# Editing a minibinder against the flagellar protein FliT

The target was the flagellar protein FliT from Clostridium.

Target sequence: MELKEYLYEYKGLTLDIMERANEDGNIEYLLIEREQILNKIKASNFEQSEFEMFCNELKLVELEKEVNLVIKKEIISSKNKMEKLKKVHSASMKYSAIGYVPSRFNKQM

Starting binder: MDEAMKKLEEISEKLAKGGLSKEETLELIKKIVKILKKYPEPPKVYVKELIKRFERKLARAEANPSDSPKAIKFIKKLKEYIKELKKLQ

Structure prediction before any mutation:
Amino acid sequence: MELKEYLYEYKGLTLDIMERANEDGNIEYLLIEREQILNKIKASNFEQSEFEMFCNELKLVELEKEVNLVIKKEIISSKNKMEKLKKVHSASMKYSAIGYVPSRFNKQM
Amino acid sequence: MDEAMKKLEEISEKLAKGGLSKEETLELIKKIVKILKKYPEPPKVYVKELIKRFERKLARAEANPSDSPKAIKFIKKLKEYIKELKKLQ
């Protein structure tokens, strides 16, 4: 497979990562596939100047910067959602700890 | 030629931003196919990657089946557009 084909596939996966990160955040499998493409490029020993030429042609450096911002936002959003759930759970446990059980109070005394 | 590729890249970026309805997505995909049909010599590698990208969209939609008319139409139209792109190879 030619370097250009690998880099086009890398670009397509990166665009899908951006789309999925902004929708449902289910991007791990796409990141894995993208890494597999990079490993194939490394194993194929393409000329560095050819790699740089196609990266420039496809604007991959700019796209990579953009996708990294989107991924960072998704990571932060996931942490905030987790912290919100922790706060709701903690508040629920606080009211349970106050627990007054009228049937137990009235019956078991 | 540069203008056609520039327009294709703009549409591709709109798709990548996400948050589009199924109808909006299909409209953008339709525009991509229309531009590529007019392109005298579309880059084969670009078309091949685009087919893979749209096939990933189709696989996602088929993995989450829905009886809604919009979901059924989306799968049907997406299959048609992928078939049209494969004819350009």

All structures and outcomes described here were predicted by computation, and none was measured in an experiment.

## Round 1: E49I, R53V and R56H

In the starting design, the first reference, binder Glu49 touched target Tyr8 and Gly12. Binder Arg53 and Arg56 lay against target Leu15 and Leu13, respectively, and both formed salt bridges with Asp16.

Replacing all three was predicted to destabilize the complex greatly. No reliable pose emerged, so lost charge pairing was only a possible cause.

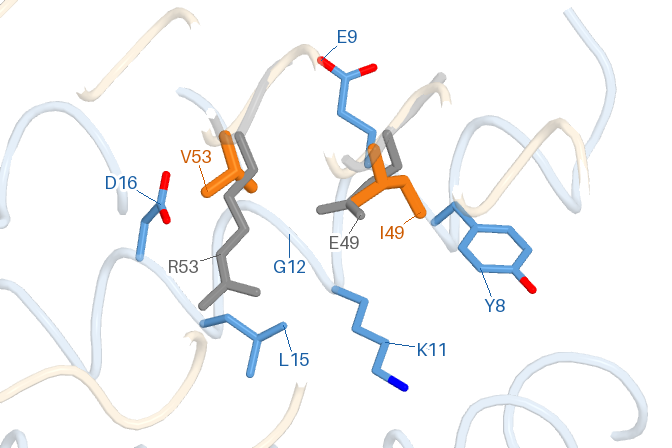
E49I and R53V overlaid on the reference pose near target Tyr8, Gly12 and Asp16, with old side chains gray, new ones orange and target residues blue. Each close-up shows one of several predicted models, with close polar atoms joined by dashes; only those that persist from model to model count as bonds in the text.

## Round 2: K17R

Binder Lys17, whose backbone hydrogen-bonded to target Asn22, became arginine. The modelled interaction got weaker.

Arg17 kept that bond and added a salt bridge to target Glu66, but binder Arg56 left target Leu13 and binder Glu49 approached the like-charged target Glu9. These changes may have outweighed the new pairing.

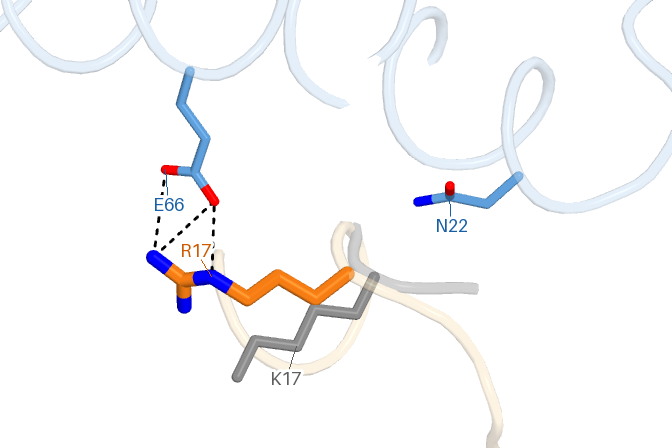
K17R with target Asn22 and Glu66.

## Round 3: E49L

Leucine replaced binder Glu49, which had rested on target Tyr8 and hydrogen-bonded to the Gly12 backbone. The prediction was a much less stable complex.

Leu49 met target Tyr8 and Glu9, but the binder shifted and lost salt bridges to target Glu5 and Asp24. A branched side chain may have fitted poorly here.

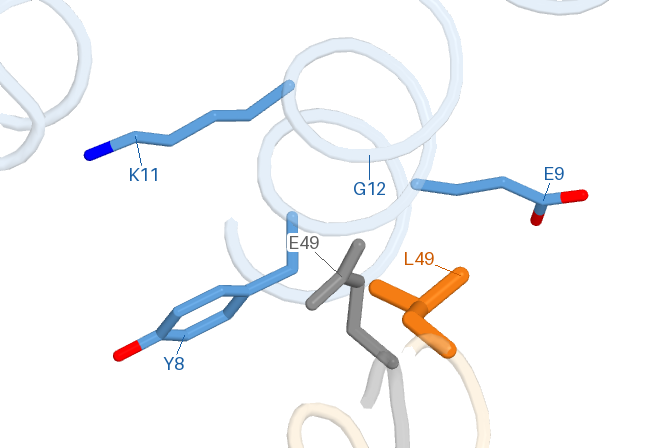
E49L with target Tyr8, Glu9 and Gly12.

## Round 4: R60Y

Binder Arg60 paired with target Glu23 and Asp24 while pressing against the positively charged Arg20. With tyrosine there, the modelled interaction grew stronger, and this design became the reference.

Tyr60 lay against target Arg20 and Tyr29 and hydrogen-bonded to Arg20, Asp24 and Asn26. The neutral ring probably relieved repulsion while still serving its polar neighbours.

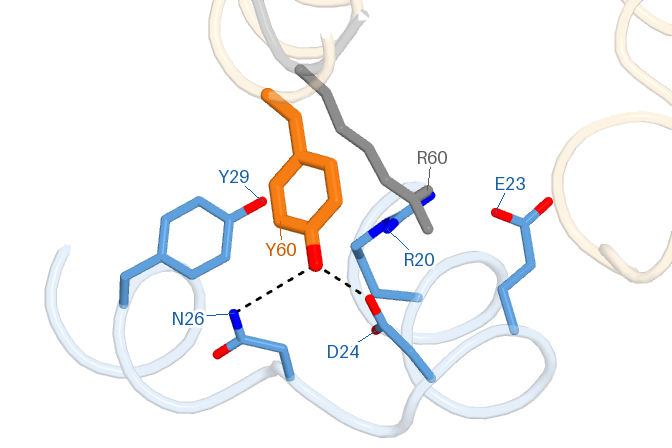
R60Y with target Arg20, Asp24, Asn26 and Tyr29.

## Round 5: E9K, R53I and K57R

Binder Glu9, Arg53 and Lys57 formed salt bridges with target Lys11, Asp16 and Glu19, respectively. Editing them together weakened the modelled interaction sharply.

The binder could not be placed with confidence. Charge reversal opposite target Lys11 and the loss of binder Arg53 were both plausible causes.

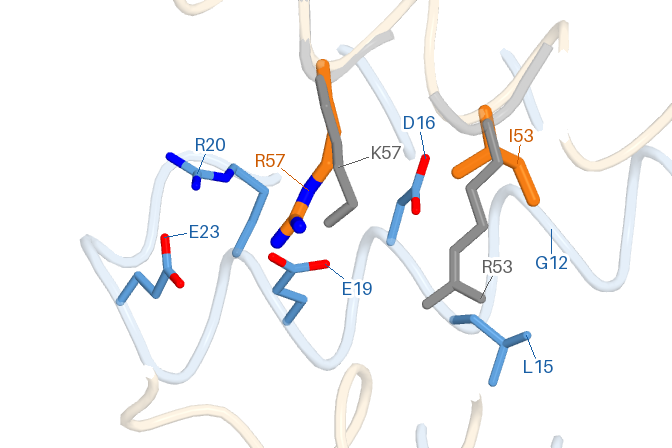
R53I and K57R overlaid on the reference pose near target Leu15, Asp16 and Glu19.

## Round 6: R53V

Binder Arg53, in contact with target Leu15 and Asp16, was shortened to valine. This edit alone was predicted to destabilize the complex severely.

No dependable pose was available to explain why. In this reference, the arginine's reach and charge probably helped anchor the binder's third helix.

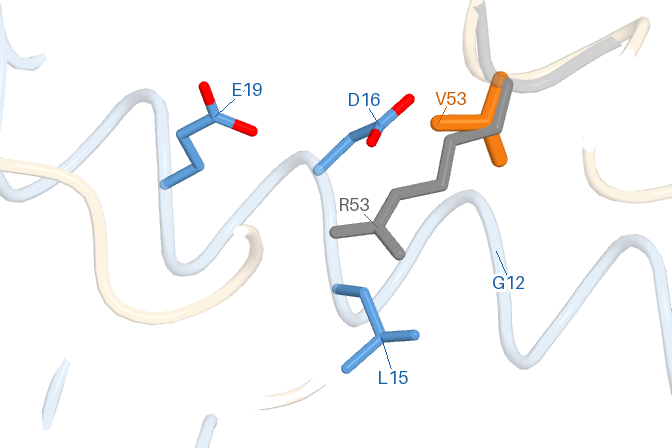
R53V overlaid on the reference pose near target Leu15 and Asp16.

## Round 7: Y46L and E49R

Binder Tyr46 and Glu49 both touched target Tyr8, and Glu49 now hydrogen-bonded to the backbone of target Glu9 despite their like charges. After both edits, the modelled interaction was far weaker.

Leu46 had no lasting contact, and Arg49 sat on target Gly12. The binder moved, losing salt bridges to target Glu5 and Glu9. Uncovering target Tyr8 likely contributed.

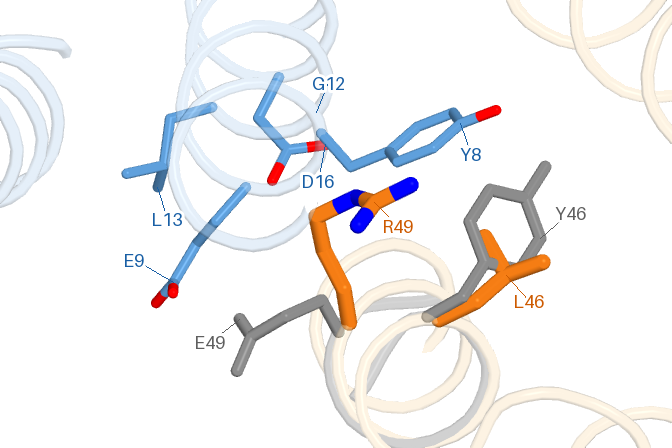
Y46L and E49R near target Tyr8, Glu9 and Gly12, with the old binder overlaid on the new pose.

## Round 8: A16S, K17G and K52R

Binder Ala16 touched target Leu15 and shared a backbone hydrogen bond with Glu19. Binder Lys17 bonded to target Asn22, and binder Lys52 paired with target Glu9. Together, the edits were predicted to destabilize the complex.

These contacts survived, and Arg52 added a salt bridge to target Glu5 while losing close packing against Glu9. The contacts offered no clear explanation.

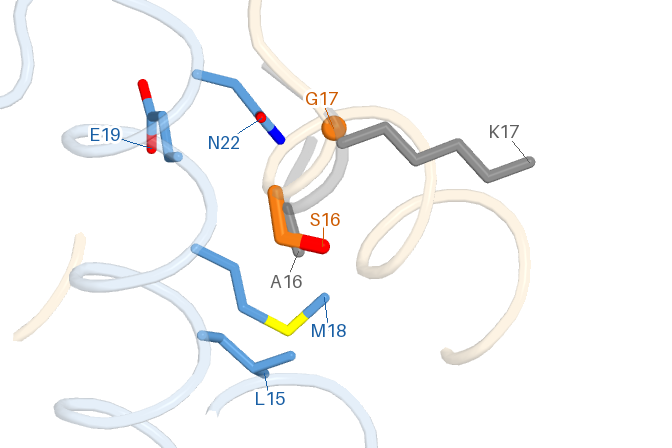
A16S and K17G with target Leu15, Glu19 and Asn22.

## Round 9: L15F

Binder Leu15, which only grazed target Glu19, became phenylalanine. Predicted stability was essentially unchanged, and the reference stayed.

The new ring also just brushed Glu19, probably too peripheral for its bulk to matter. Binder Ala16 traded contact with target Leu15 for a backbone hydrogen bond to Asn22.

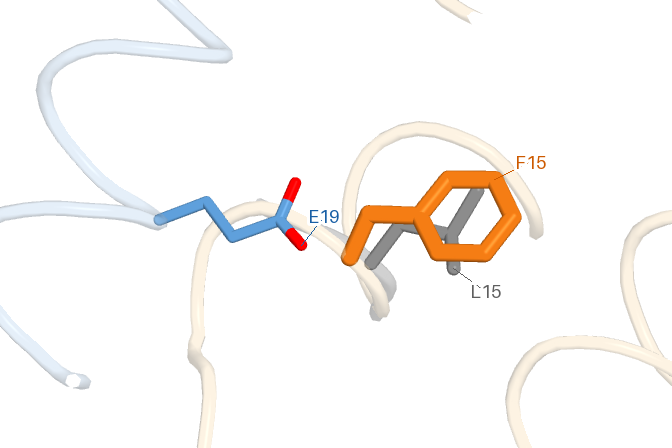
L15F with target Glu19.

## Round 10: K17G and I32Q

Binder Lys17 reached target Asn22 through its backbone, while Ile32, on the binder's second helix, had no consistent target contact. The pair of edits was predicted to stabilize the complex and joined R60Y in the reference.

Gly17 kept the bond, which needed no side chain, and binder Ala16 gained its own to target Asn22. Glycine may have let the helix end settle, but neither edit was tested alone, and the same extra bond had brought no net gain in round 9.

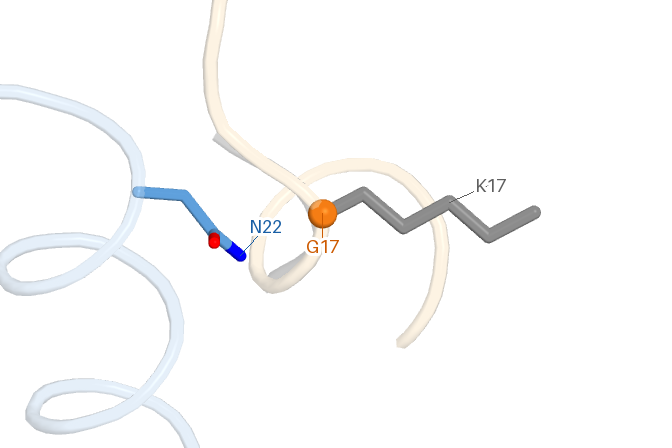
K17G with target Asn22.

## Round 11: E49M and R53V

Binder Glu49 lay against target Tyr8, Glu9 and Gly12, while binder Arg53 covered target Gly12 and Leu15 and paired with Asp16. With both replaced, the modelled interaction held about level, and neither edit was kept.

Met49 contacted target Tyr8, Lys11 and Gly12, Val53 touched target Gly12 and Asp16, and binder Ala16 reached target Met18. Given round 6, methionine may have offset the lost salt bridge, although the reference had also changed since then.

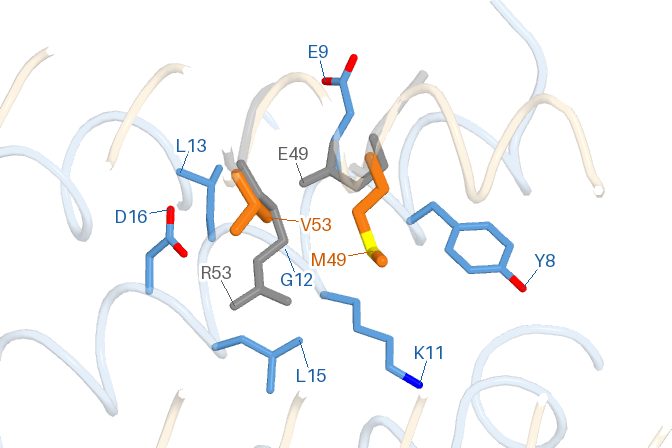
E49M and R53V with target Tyr8, Lys11, Gly12 and Asp16.

## Round 12: E9D, V45R and K57Y

Binder Glu9 and Lys57 paired with target Lys11 and Glu19, and binder Val45 rested on target Glu5 and Tyr8. A large loss of predicted stability followed these edits.

Asp9 kept its salt bridge, Tyr57 hydrogen-bonded to target Glu19, and Arg45 paired with target Glu9. However, the pose shifted, and binder Ala16 and Gly17 lost their backbone hydrogen bonds. The bulkier residues may have pushed the binder out of register.

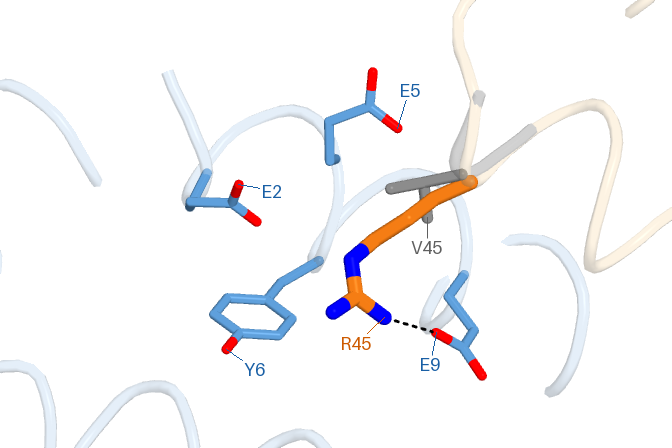
V45R near target Glu5, Tyr6 and Glu9, with the old binder overlaid on the new pose.

## Round 13: E49K and A61L

Binder Glu49 touched target Tyr8, Glu9 and Gly12, whereas binder Ala61 had no regular partner. The modelled interaction became much weaker with these edits.

The pose was too uncertain to interpret. A lysine near target Lys11 might have been repelled, but A61L could also have contributed.

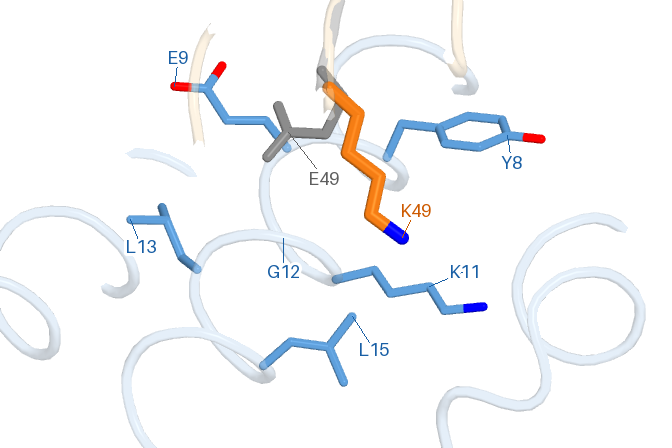
E49K overlaid on the reference pose near target Tyr8, Lys11 and Gly12.

## Round 14: S12E and E49R

Binder Ser12, which skimmed target Leu15, was edited along with binder Glu49, beside target Tyr8, Glu9 and Gly12. The combination was predicted to be strongly destabilizing.

Glu12 leaned on target Leu15. Arg49 still touched target Tyr8 and Gly12 but came close to Lys11, which lost its salt bridge with binder Glu9. Repulsion between positive charges was a likely factor.

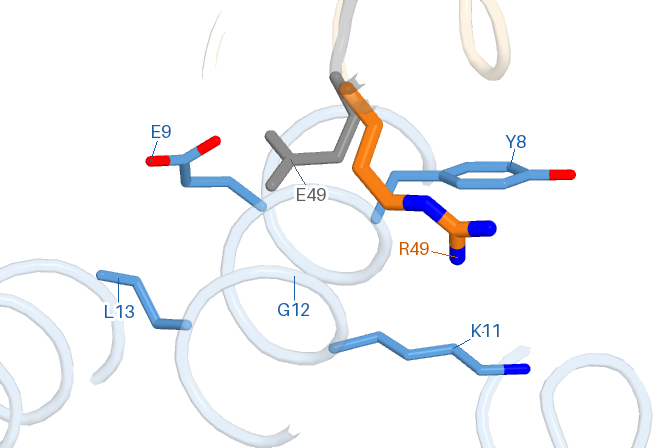
E49R with target Tyr8, Lys11 and Gly12.

## Round 15: G18T and Y60N

Binder Gly18, in a loop, lightly touched target Glu19, Asn22 and Glu23. Binder Tyr60 engaged target Arg20, Asp24, Asn26 and Tyr29. Changing both left the modelled interaction far weaker.

Thr18 met target Asn22, but binder Ala16 and Gly17 lost backbone bonds to target Glu19 and Asn22, respectively. Asn60 touched target Arg20 and bonded to Glu23 without reaching Tyr29. Either the altered loop or the missing ring could have been responsible.

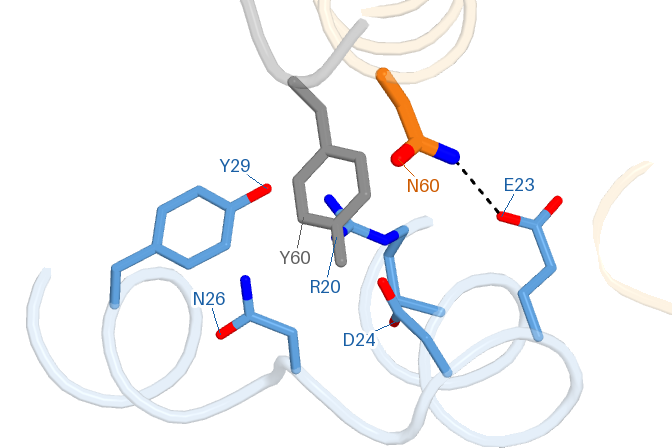
Y60N with target Arg20, Glu23 and Tyr29.

## Round 16: S12N, Y46F and E49M

Binder Ser12 scarcely reached target Leu15, binder Tyr46 touched target Tyr8, and binder Glu49 lay across target Tyr8, Glu9 and Gly12. These edits were predicted to stabilize the complex, and all three entered the reference.

Asn12 settled against target Leu15, Phe46 stayed on target Tyr8, and Met49 covered target Tyr8, Lys11 and Gly12. Binder Ala16 and Val45 also gained contact with target Met18 and Lys4, respectively. Flexible, uncharged methionine plausibly suited the space over the target's glycine, though the gain belonged to the group.

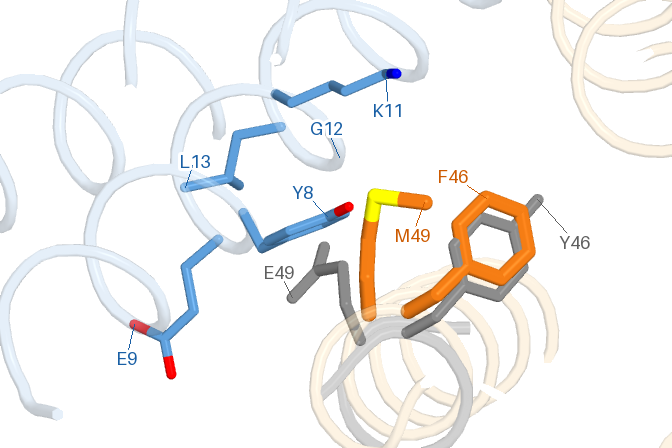
Y46F and E49M with target Tyr8, Lys11 and Gly12.

## Round 17: F46Y and M49R

Binder Phe46 and Met49 shared target Tyr8, with the methionine also touching target Lys11 and Gly12. Replacing them greatly weakened the modelled interaction.

Both new residues still met target Tyr8, but Arg49 did not rest on Lys11, and the binder's first helix lost contacts with target Leu15, Met18 and Asn22. Arginine was the likelier cause, since earlier references had accommodated Tyr46.

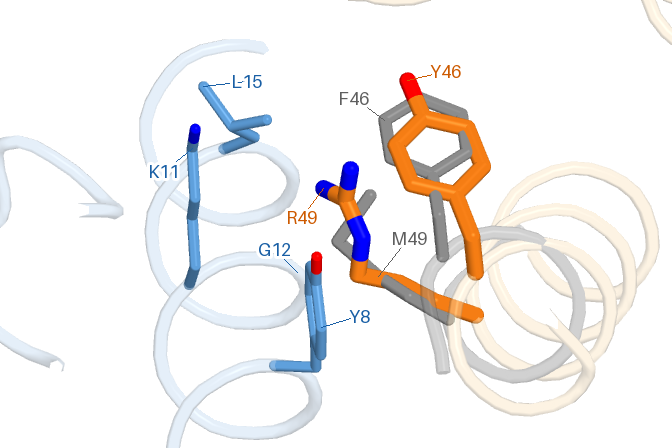
F46Y and M49R with target Tyr8, Lys11 and Gly12.

## The final design

The best design came from round 16 and carried S12N, K17G, I32Q, Y46F, E49M and R60Y. Its interface was confidently predicted, and its modelled interaction was far stronger than that of the start.

Final binder: MDEAMKKLEEINEKLAGGGLSKEETLELIKKQVKILKKYPEPPKVFVKMLIKRFERKLAYAEANPSDSPKAIKFIKKLKEYIKELKKLQ

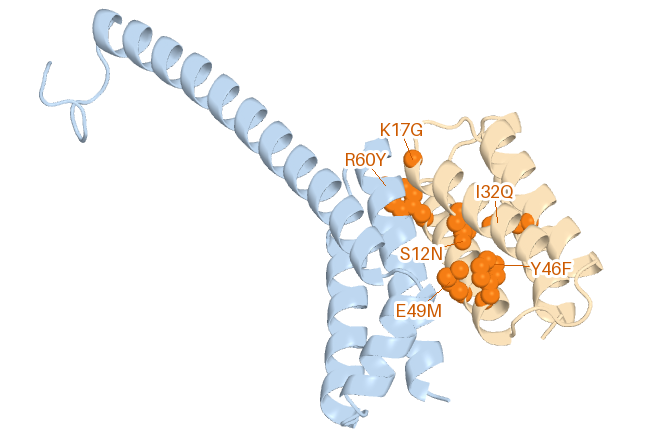
The final complex, with the target pale blue, the binder pale orange and side chains that differ from the start as orange spheres.

## What FliT wants from a binder

The predictions favored a third helix with uncharged side chains around target Tyr8: compact Val45, an aromatic ring at position 46 and flexible Met49. At position 60 they favored tyrosine, which combined packing against target Arg20 and Tyr29 with hydrogen bonds to Asp24 and Asn26.

Along that helix, positive side chains matched the target's acids. Binder Lys48 and Lys52 paired with target Glu5 and Glu9, while binder Arg53, Arg56 and Lys57 served target Asp16 and Glu19. On the first helix, binder Glu9 paired with target Lys11 and binder Asn12 touched target Leu15. The small binder residues Ala16, Gly17 and Gly19 offered backbone hydrogen bonds to target Glu19, Asn22 and Glu23.

The predictions disfavored every variant with a positive or branched side chain at binder position 49, and tolerated losing Arg53 only in a design containing Met49. They also went against variants that shifted the pose, even when a new salt bridge appeared.